The starting design is a 72-residue minibinder that lays its fourth strand alongside a strand of its target, the type III secretion system SseB-like protein from Blastococcus xanthinilyticus. Its first helix and the following loop cover the neighbouring, largely hydrophobic surface.

Target sequence: MSGMTTPLDAAPIRSAADLADRWRSLLHPLAFAGRSLWLTWIGRDGRRLPVVVPVDDLPRTPDPVLLVRLCDVHAGVLHGQLGGAGHLALALCRPGPAEVTGDDDAWTEALRSVLDGDAWSLHLAAAGRVLPVVDGRW

Starting binder: MLDIILEVARALPDTPFYFDEKEMLDAFEKNGFVLLKSDPENGVYIYEKDGIKLRVEVLEDIESLRIREIKN

Predicted complex (target, then binder):
Amino acid sequence: MSGMTTPLDAAPIRSAADLADRWRSLLHPLAFAGRSLWLTWIGRDGRRLPVVVPVDDLPRTPDPVLLVRLCDVHAGVLHGQLGGAGHLALALCRPGPAEVTGDDDAWTEALRSVLDGDAWSLHLAAAGRVLPVVDGRW
Amino acid sequence: MLDIILEVARALPDTPFYFDEKEMLDAFEKNGFVLLKSDPENGVYIYEKDGIKLRVEVLEDIESLRIREIKN
């Protein structure tokens, strides 16, 4: 029997709502000086990989080179660690209000264009709050 | 930067959903990362490979590593 037991991560993650709770824990204290994109992965059984990767100093507008690299990394983790089936969980972290802005929409649309066909999600983390923006396939 | 993170993820132990701090940190050395600085009391480790530096933080409350590239 292969099981994983942690005090904070015992329940499987199967929706954007489940993820919001995990992002609040991962991103505590939810205070950001700049724009960043955080990556983690969730396997088919709903368990999160014990690694979280922040990409700091994001530009205000989407960077297509960064997005291509993100897809390459996701594909590698998906096939190398998750057996070809899993979920890319993303959190966009920034200063400013806890509501989606035009810049957030631009990043969301750019991510949607490169992750079409993948299981992924996006949350916005700002002003002490975590909001689901994309509840993609699981 | 993101390529090196993929290499680290691939080096993780065979049970990738278990967190074992020693086993995960040992994986960096097995994959050619050199430990430059160690602050175990605060759970902070600086590794380097091929001129790229990583800040690895042990997040005990959520049993995960937070891995980010730091610039020179």

Binder Leu65 and Ile67 pair with the target backbone at Pro50 and Val52, while binder Arg66 and Arg68 lie over target Pro54. The first helix runs past target Arg69 and Gly76, and binder Phe17 nestles among the loop residues around target Leu49. The structures and binding effects here come from a prediction model, so treat them as plausible estimates that have not been measured. Each candidate is compared with the baseline, meaning the best design up to that point.

The first candidate, M1L, leaves computed binding about where it was. Leucine rests against target Val55, which methionine only grazes, but binder Asp3 loses its salt bridge to target Arg69. Met1 stays.

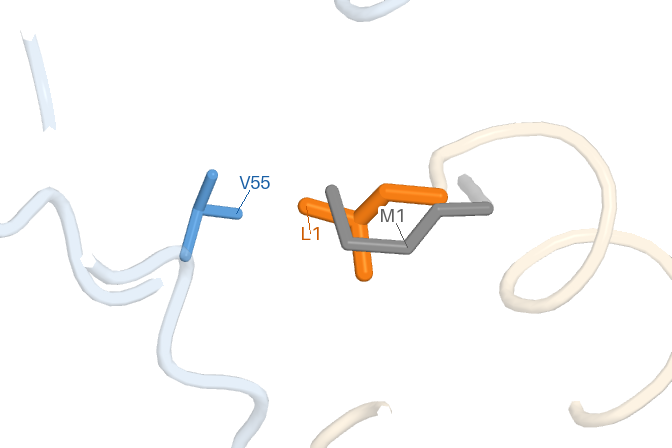
M1L beside target Val55, with the old side chain in gray, the new one in orange and target residues in blue. Here and below, any dashes link polar atoms that lie close in one sampled model; a bond that most other predictions lack is treated as absent in the text.

With R66D, predicted affinity falls. On the binder strand, arginine lies across target Trp38, Val52 and Pro54, whereas the short aspartate no longer reaches the tryptophan. Losing that cover over an aromatic ring probably costs more than a new salt bridge from binder Lys71 to target Asp57 returns.

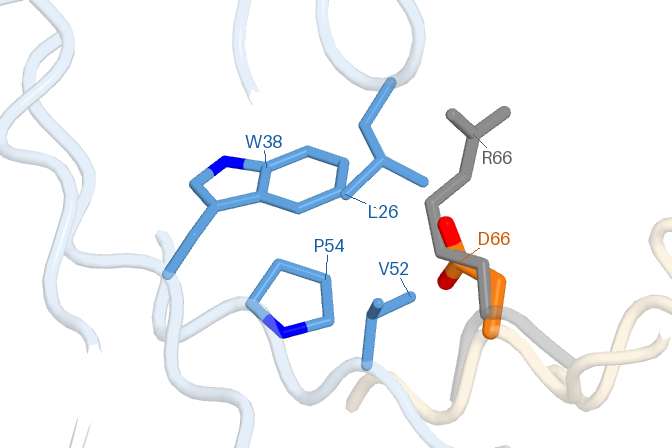
R66D with target Trp38, Val52 and Pro54.

L12F/F17Y/R68G underperforms in silico. In the binder loop, Phe12 still meets target Val51, but Tyr17 lacks phenylalanine's contacts with target Gly43 and Arg48. On the strand, Gly68 gives up the salt bridge to target Asp56. The blame cannot be divided from this candidate alone.

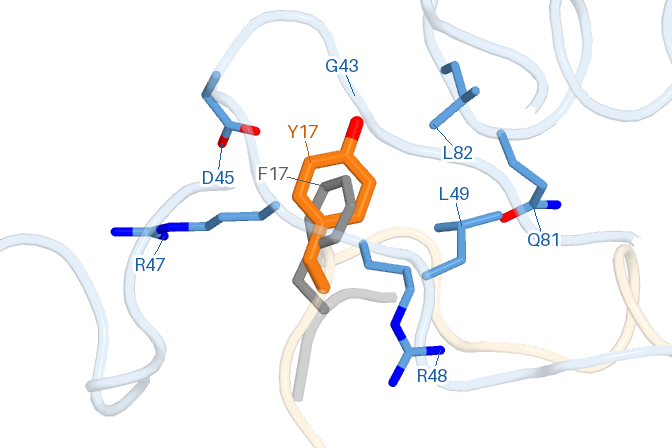
F17Y among target Gly43, Arg47, Arg48, Leu49 and Leu82.

E63D makes no real difference by the score and is not kept. This binder strand residue trades a contact with target Thr6 for a place near the like-charged target Asp9. Added packing by binder Met1 and Leu2 may offset that.

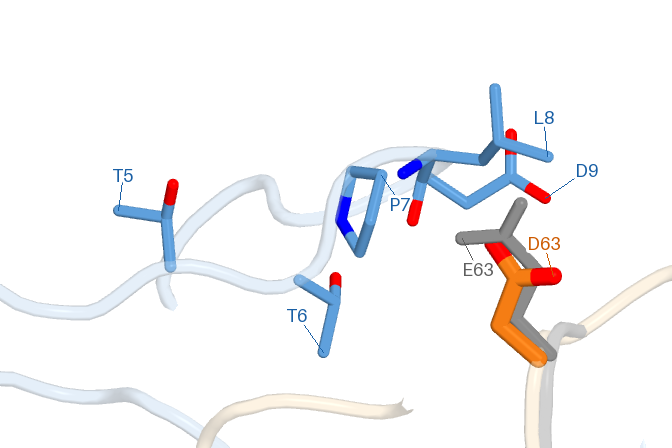
E63D near target Thr6 and Asp9.

I5V/P16A/R68E is predicted to bind more weakly. Binder Val5 adds contacts from the helix to target Trp41 and Val73, but Ala16 in the loop loses proline's contact with target Leu49. Binder Glu68 turns an attraction to target Asp56 into a repulsion, a likely culprit though not an isolated one.

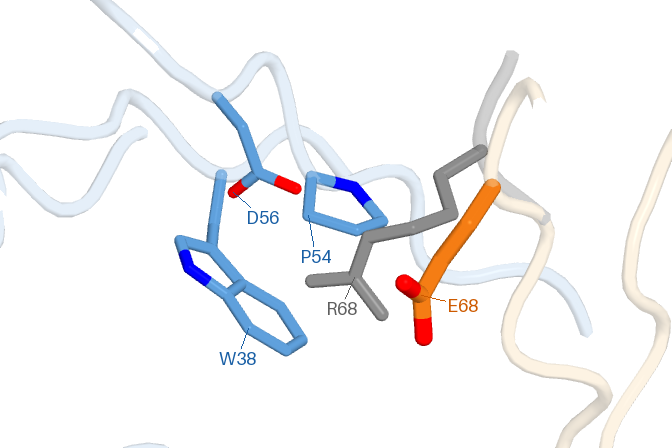
R68E with target Pro54 and Asp56.

L2I performs on a par with the baseline in silico. At the start of the binder helix, isoleucine keeps leucine's contact with target Arg69 and adds target Val55 and Val73, to no evident benefit.

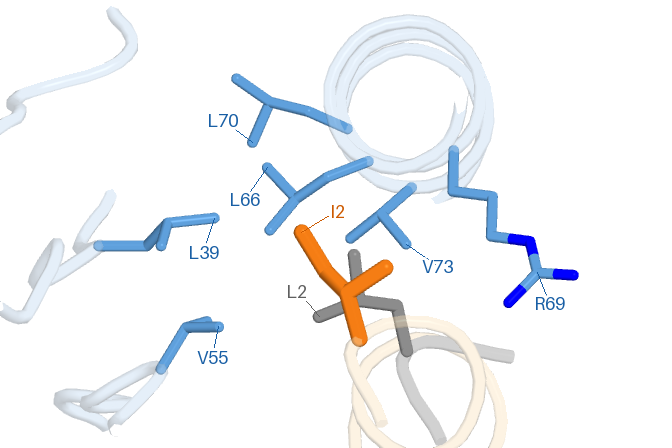
L2I facing target Val55, Arg69 and Val73.

For R68K, computed binding goes down. Lysine preserves both the packing against target Pro54 and the salt bridge to target Asp56, so the local contacts do not explain the drop. Arginine's broad guanidinium group may suit the site better, and binder Glu63 also ends up near the negative charge of target Asp9.

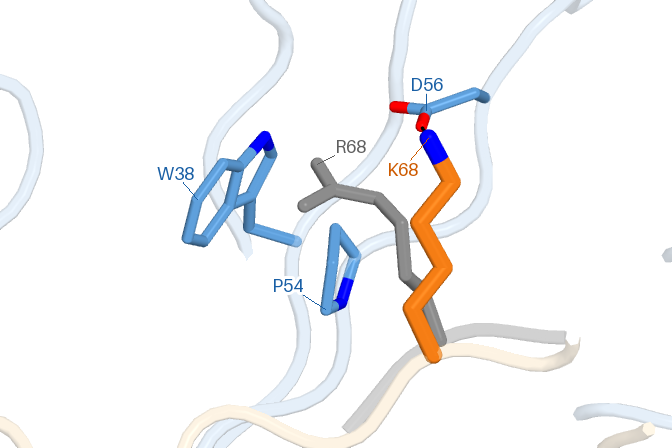
R68K beside target Trp38, Pro54 and Asp56.

S64D is inferior by the score. On the binder strand, serine's hydrogen bond to target Arg48 becomes a salt bridge, and aspartate also bonds to the backbone of target Val51. That looks attractive, but stripping water from a carboxylate beside the nonpolar target Pro50 may cost more than these bonds repay.

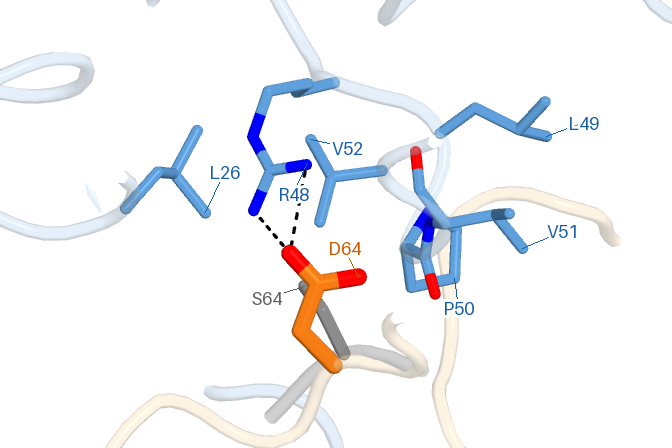
S64D with target Arg48, Pro50 and Val51.

Predicted affinity falls with F17G/E63Y/L65P. Binder Gly17 makes backbone hydrogen bonds to target Leu8 and Arg48, but the aromatic packing is gone, while binder Tyr63 stays on target Thr6. Binder Pro65 has no backbone NH to donate and loses the strand hydrogen bond to target Pro50. Either the missing ring or the disturbed pairing could be responsible.

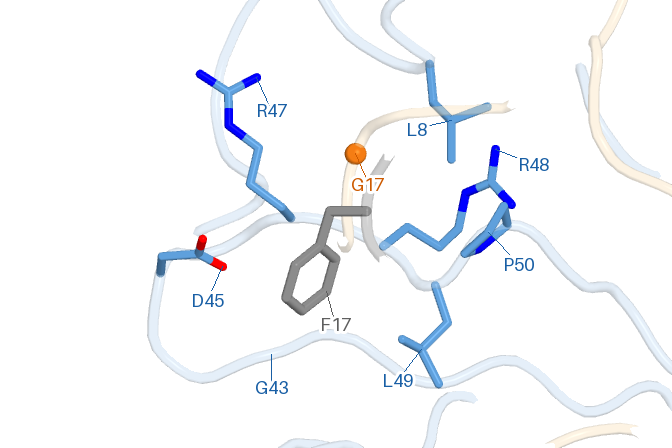
F17G near target Leu8, Arg47, Arg48 and Leu49.

R68G on its own underperforms in silico. Without a side chain, the binder loses the salt bridge to target Asp56 and most of this position's contact with target Pro54. Glycine here is therefore enough to hurt, although that does not clear its earlier companions, L12F and F17Y.

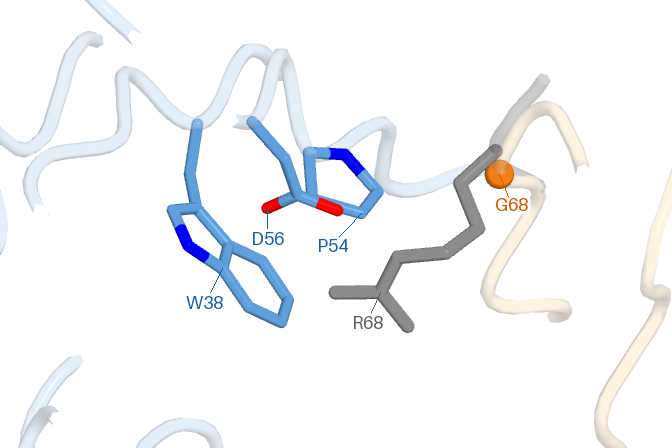
R68G over target Pro54 and Asp56.

L2M leaves predicted affinity essentially unchanged, so the starting design remains the baseline. Flexible methionine spreads beyond target Arg69 to Val55, Leu70 and Val73. As with isoleucine, more hydrophobic contact from this position seems to earn little.

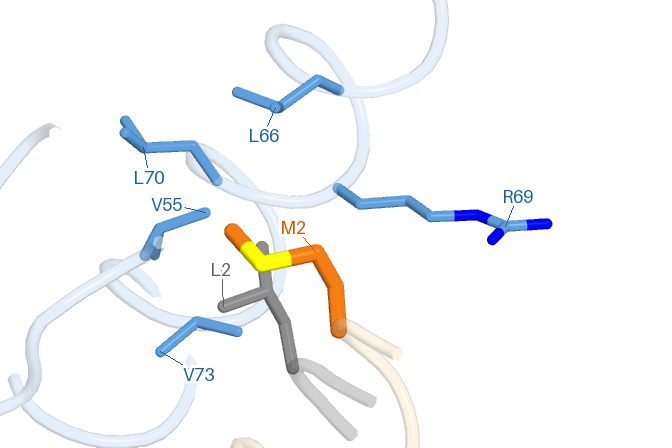
L2M against target Val55, Arg69, Leu70 and Val73.

L6V comes out about even by the score. This binder helix position shifts its contact from target Gly76 to target Val73, apparently swapping one nonpolar contact for a comparable one.

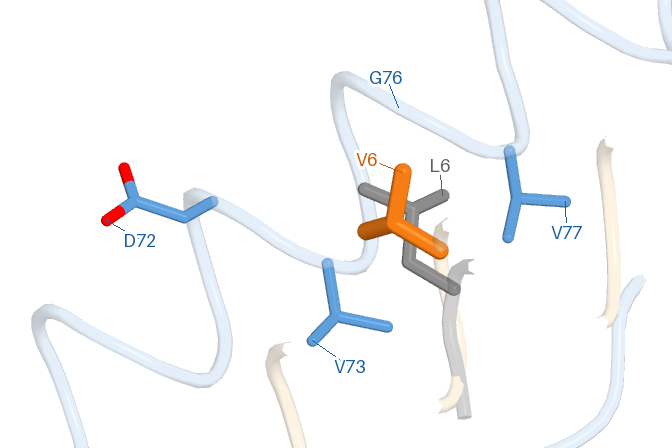
L6V beside target Val73 and Gly76.

S64T is predicted to bind more tightly and becomes the baseline. Threonine keeps the hydrogen bond to target Arg48 and packs against target Leu26, Val51 and Val52, where serine rested on Pro50. The extra methyl group and threonine's preference for strands plausibly both help, without the charge that aspartate brought.

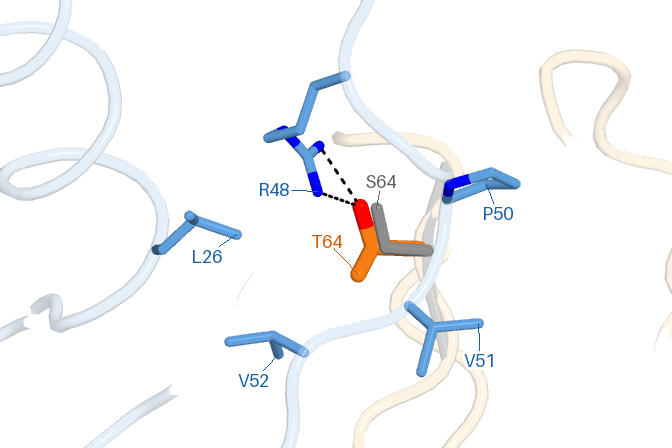
S64T with target Leu26, Arg48, Val51 and Val52.

Adding D3E to that baseline holds computed binding steady. Binder Asp3 only brushes target Arg69 in this model, and the longer glutamate reaches out from the helix to form a salt bridge. Surface ion pairs often yield little because water competes for both partners. Asp3 is retained.

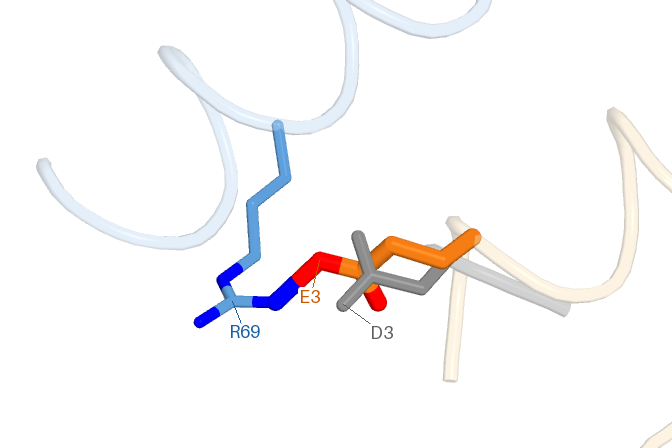
D3E opposite target Arg69.

L2S/L6K/E29V outperforms the baseline in silico and is carried forward with S64T. Binder Ser2 gives up leucine's packing on target Leu66, Arg69 and Leu70, and binder Lys6 gives up target Val73 and Gly76. Position 29, in the binder's second helix, has no consistent target contact before or after. Meanwhile, binder Thr64 switches its hydrogen bond from target Arg48 to Arg22. These contacts do not readily explain the gain, and no single mutation can claim it.

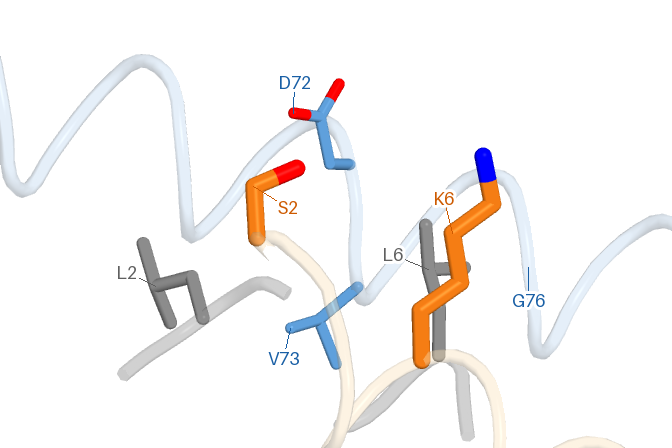
L2S and L6K near target Asp72, Val73 and Gly76, with the old binder laid onto the new pose.

With I5L, predicted affinity rises, and the mutation joins the baseline. Isoleucine touches target Val73, while leucine also reaches target Val55 and Arg69. Binder Val8 gains a contact with target Val53, though binder Ala9 loses its backbone hydrogen bond to target Gln81. Leucine probably fits this hydrophobic patch better, and it generally suits a helix better than a beta-branched residue does.

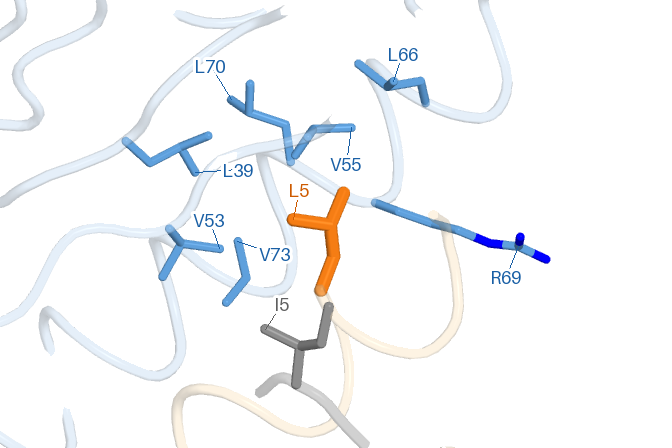
I5L among target Val53, Val55, Arg69 and Val73.

R66A sends computed binding down. Alanine loses target Trp38 and Pro54 and scarcely reaches target Val52. Since a neutral replacement suffers as aspartate did, the loss of arginine's long side chain is a better explanation for both than negative charge alone.

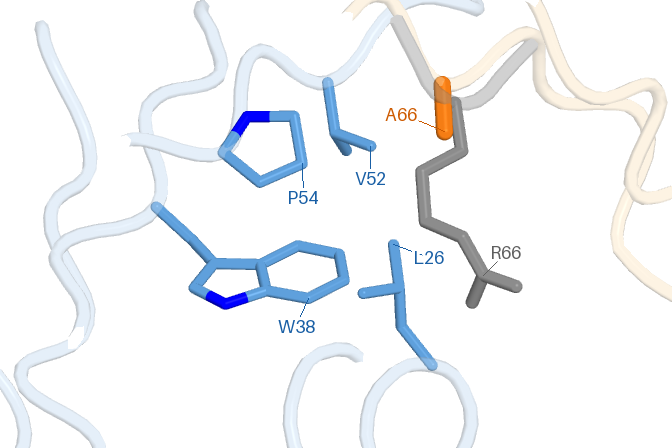
R66A with target Trp38, Val52 and Pro54.

The best design overall is thus L2S/I5L/L6K/E29V/S64T, which is far superior to the start by the score and has a confidently predicted interface. In its model, binder Ser2 hydrogen bonds to target Arg69, binder Lys6 sits near that same positive charge, and binder Lys71 forms a salt bridge with target Asp57.

Final binder: MSDILKEVARALPDTPFYFDEKEMLDAFVKNGFVLLKSDPENGVYIYEKDGIKLRVEVLEDIETLRIREIKN

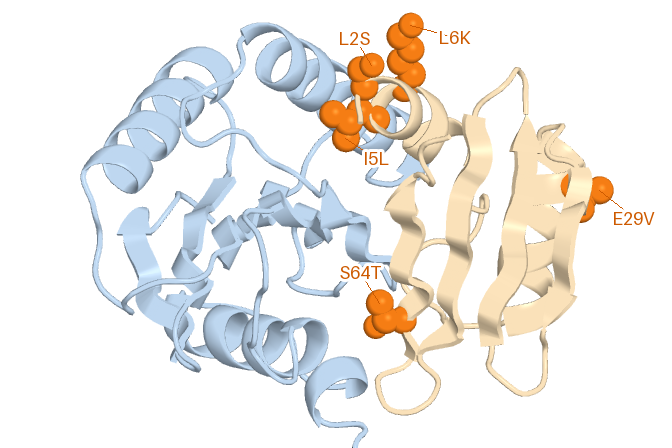
The final complex, with the target in pale blue, the binder in pale orange and side chains that differ from the start as orange spheres.

For this target, the predictions favor a binder strand whose backbone at Leu65 and Ile67 pairs with target Pro50 and Val52. Along it, they prefer small, neutral, beta-branched threonine at 64, arginine at 66 to span target Trp38 and Pro54, and arginine at 68 to meet target Asp56. In the binder helix, they favor leucine at 5 against target Val55 and Val73, whereas positions 2 and 6 accept polar residues, at least together with Val29. Extra hydrophobic contact at 2 and a longer acid at 3 bring no predicted gain.

The changes to avoid in the binder are aspartate at 64, short side chains at 66, and glycine or even lysine at 68. It also seems prudent to keep Phe17 against the target's loops, acid away from position 68 and proline out of the paired strand, though that evidence comes only from combined mutations.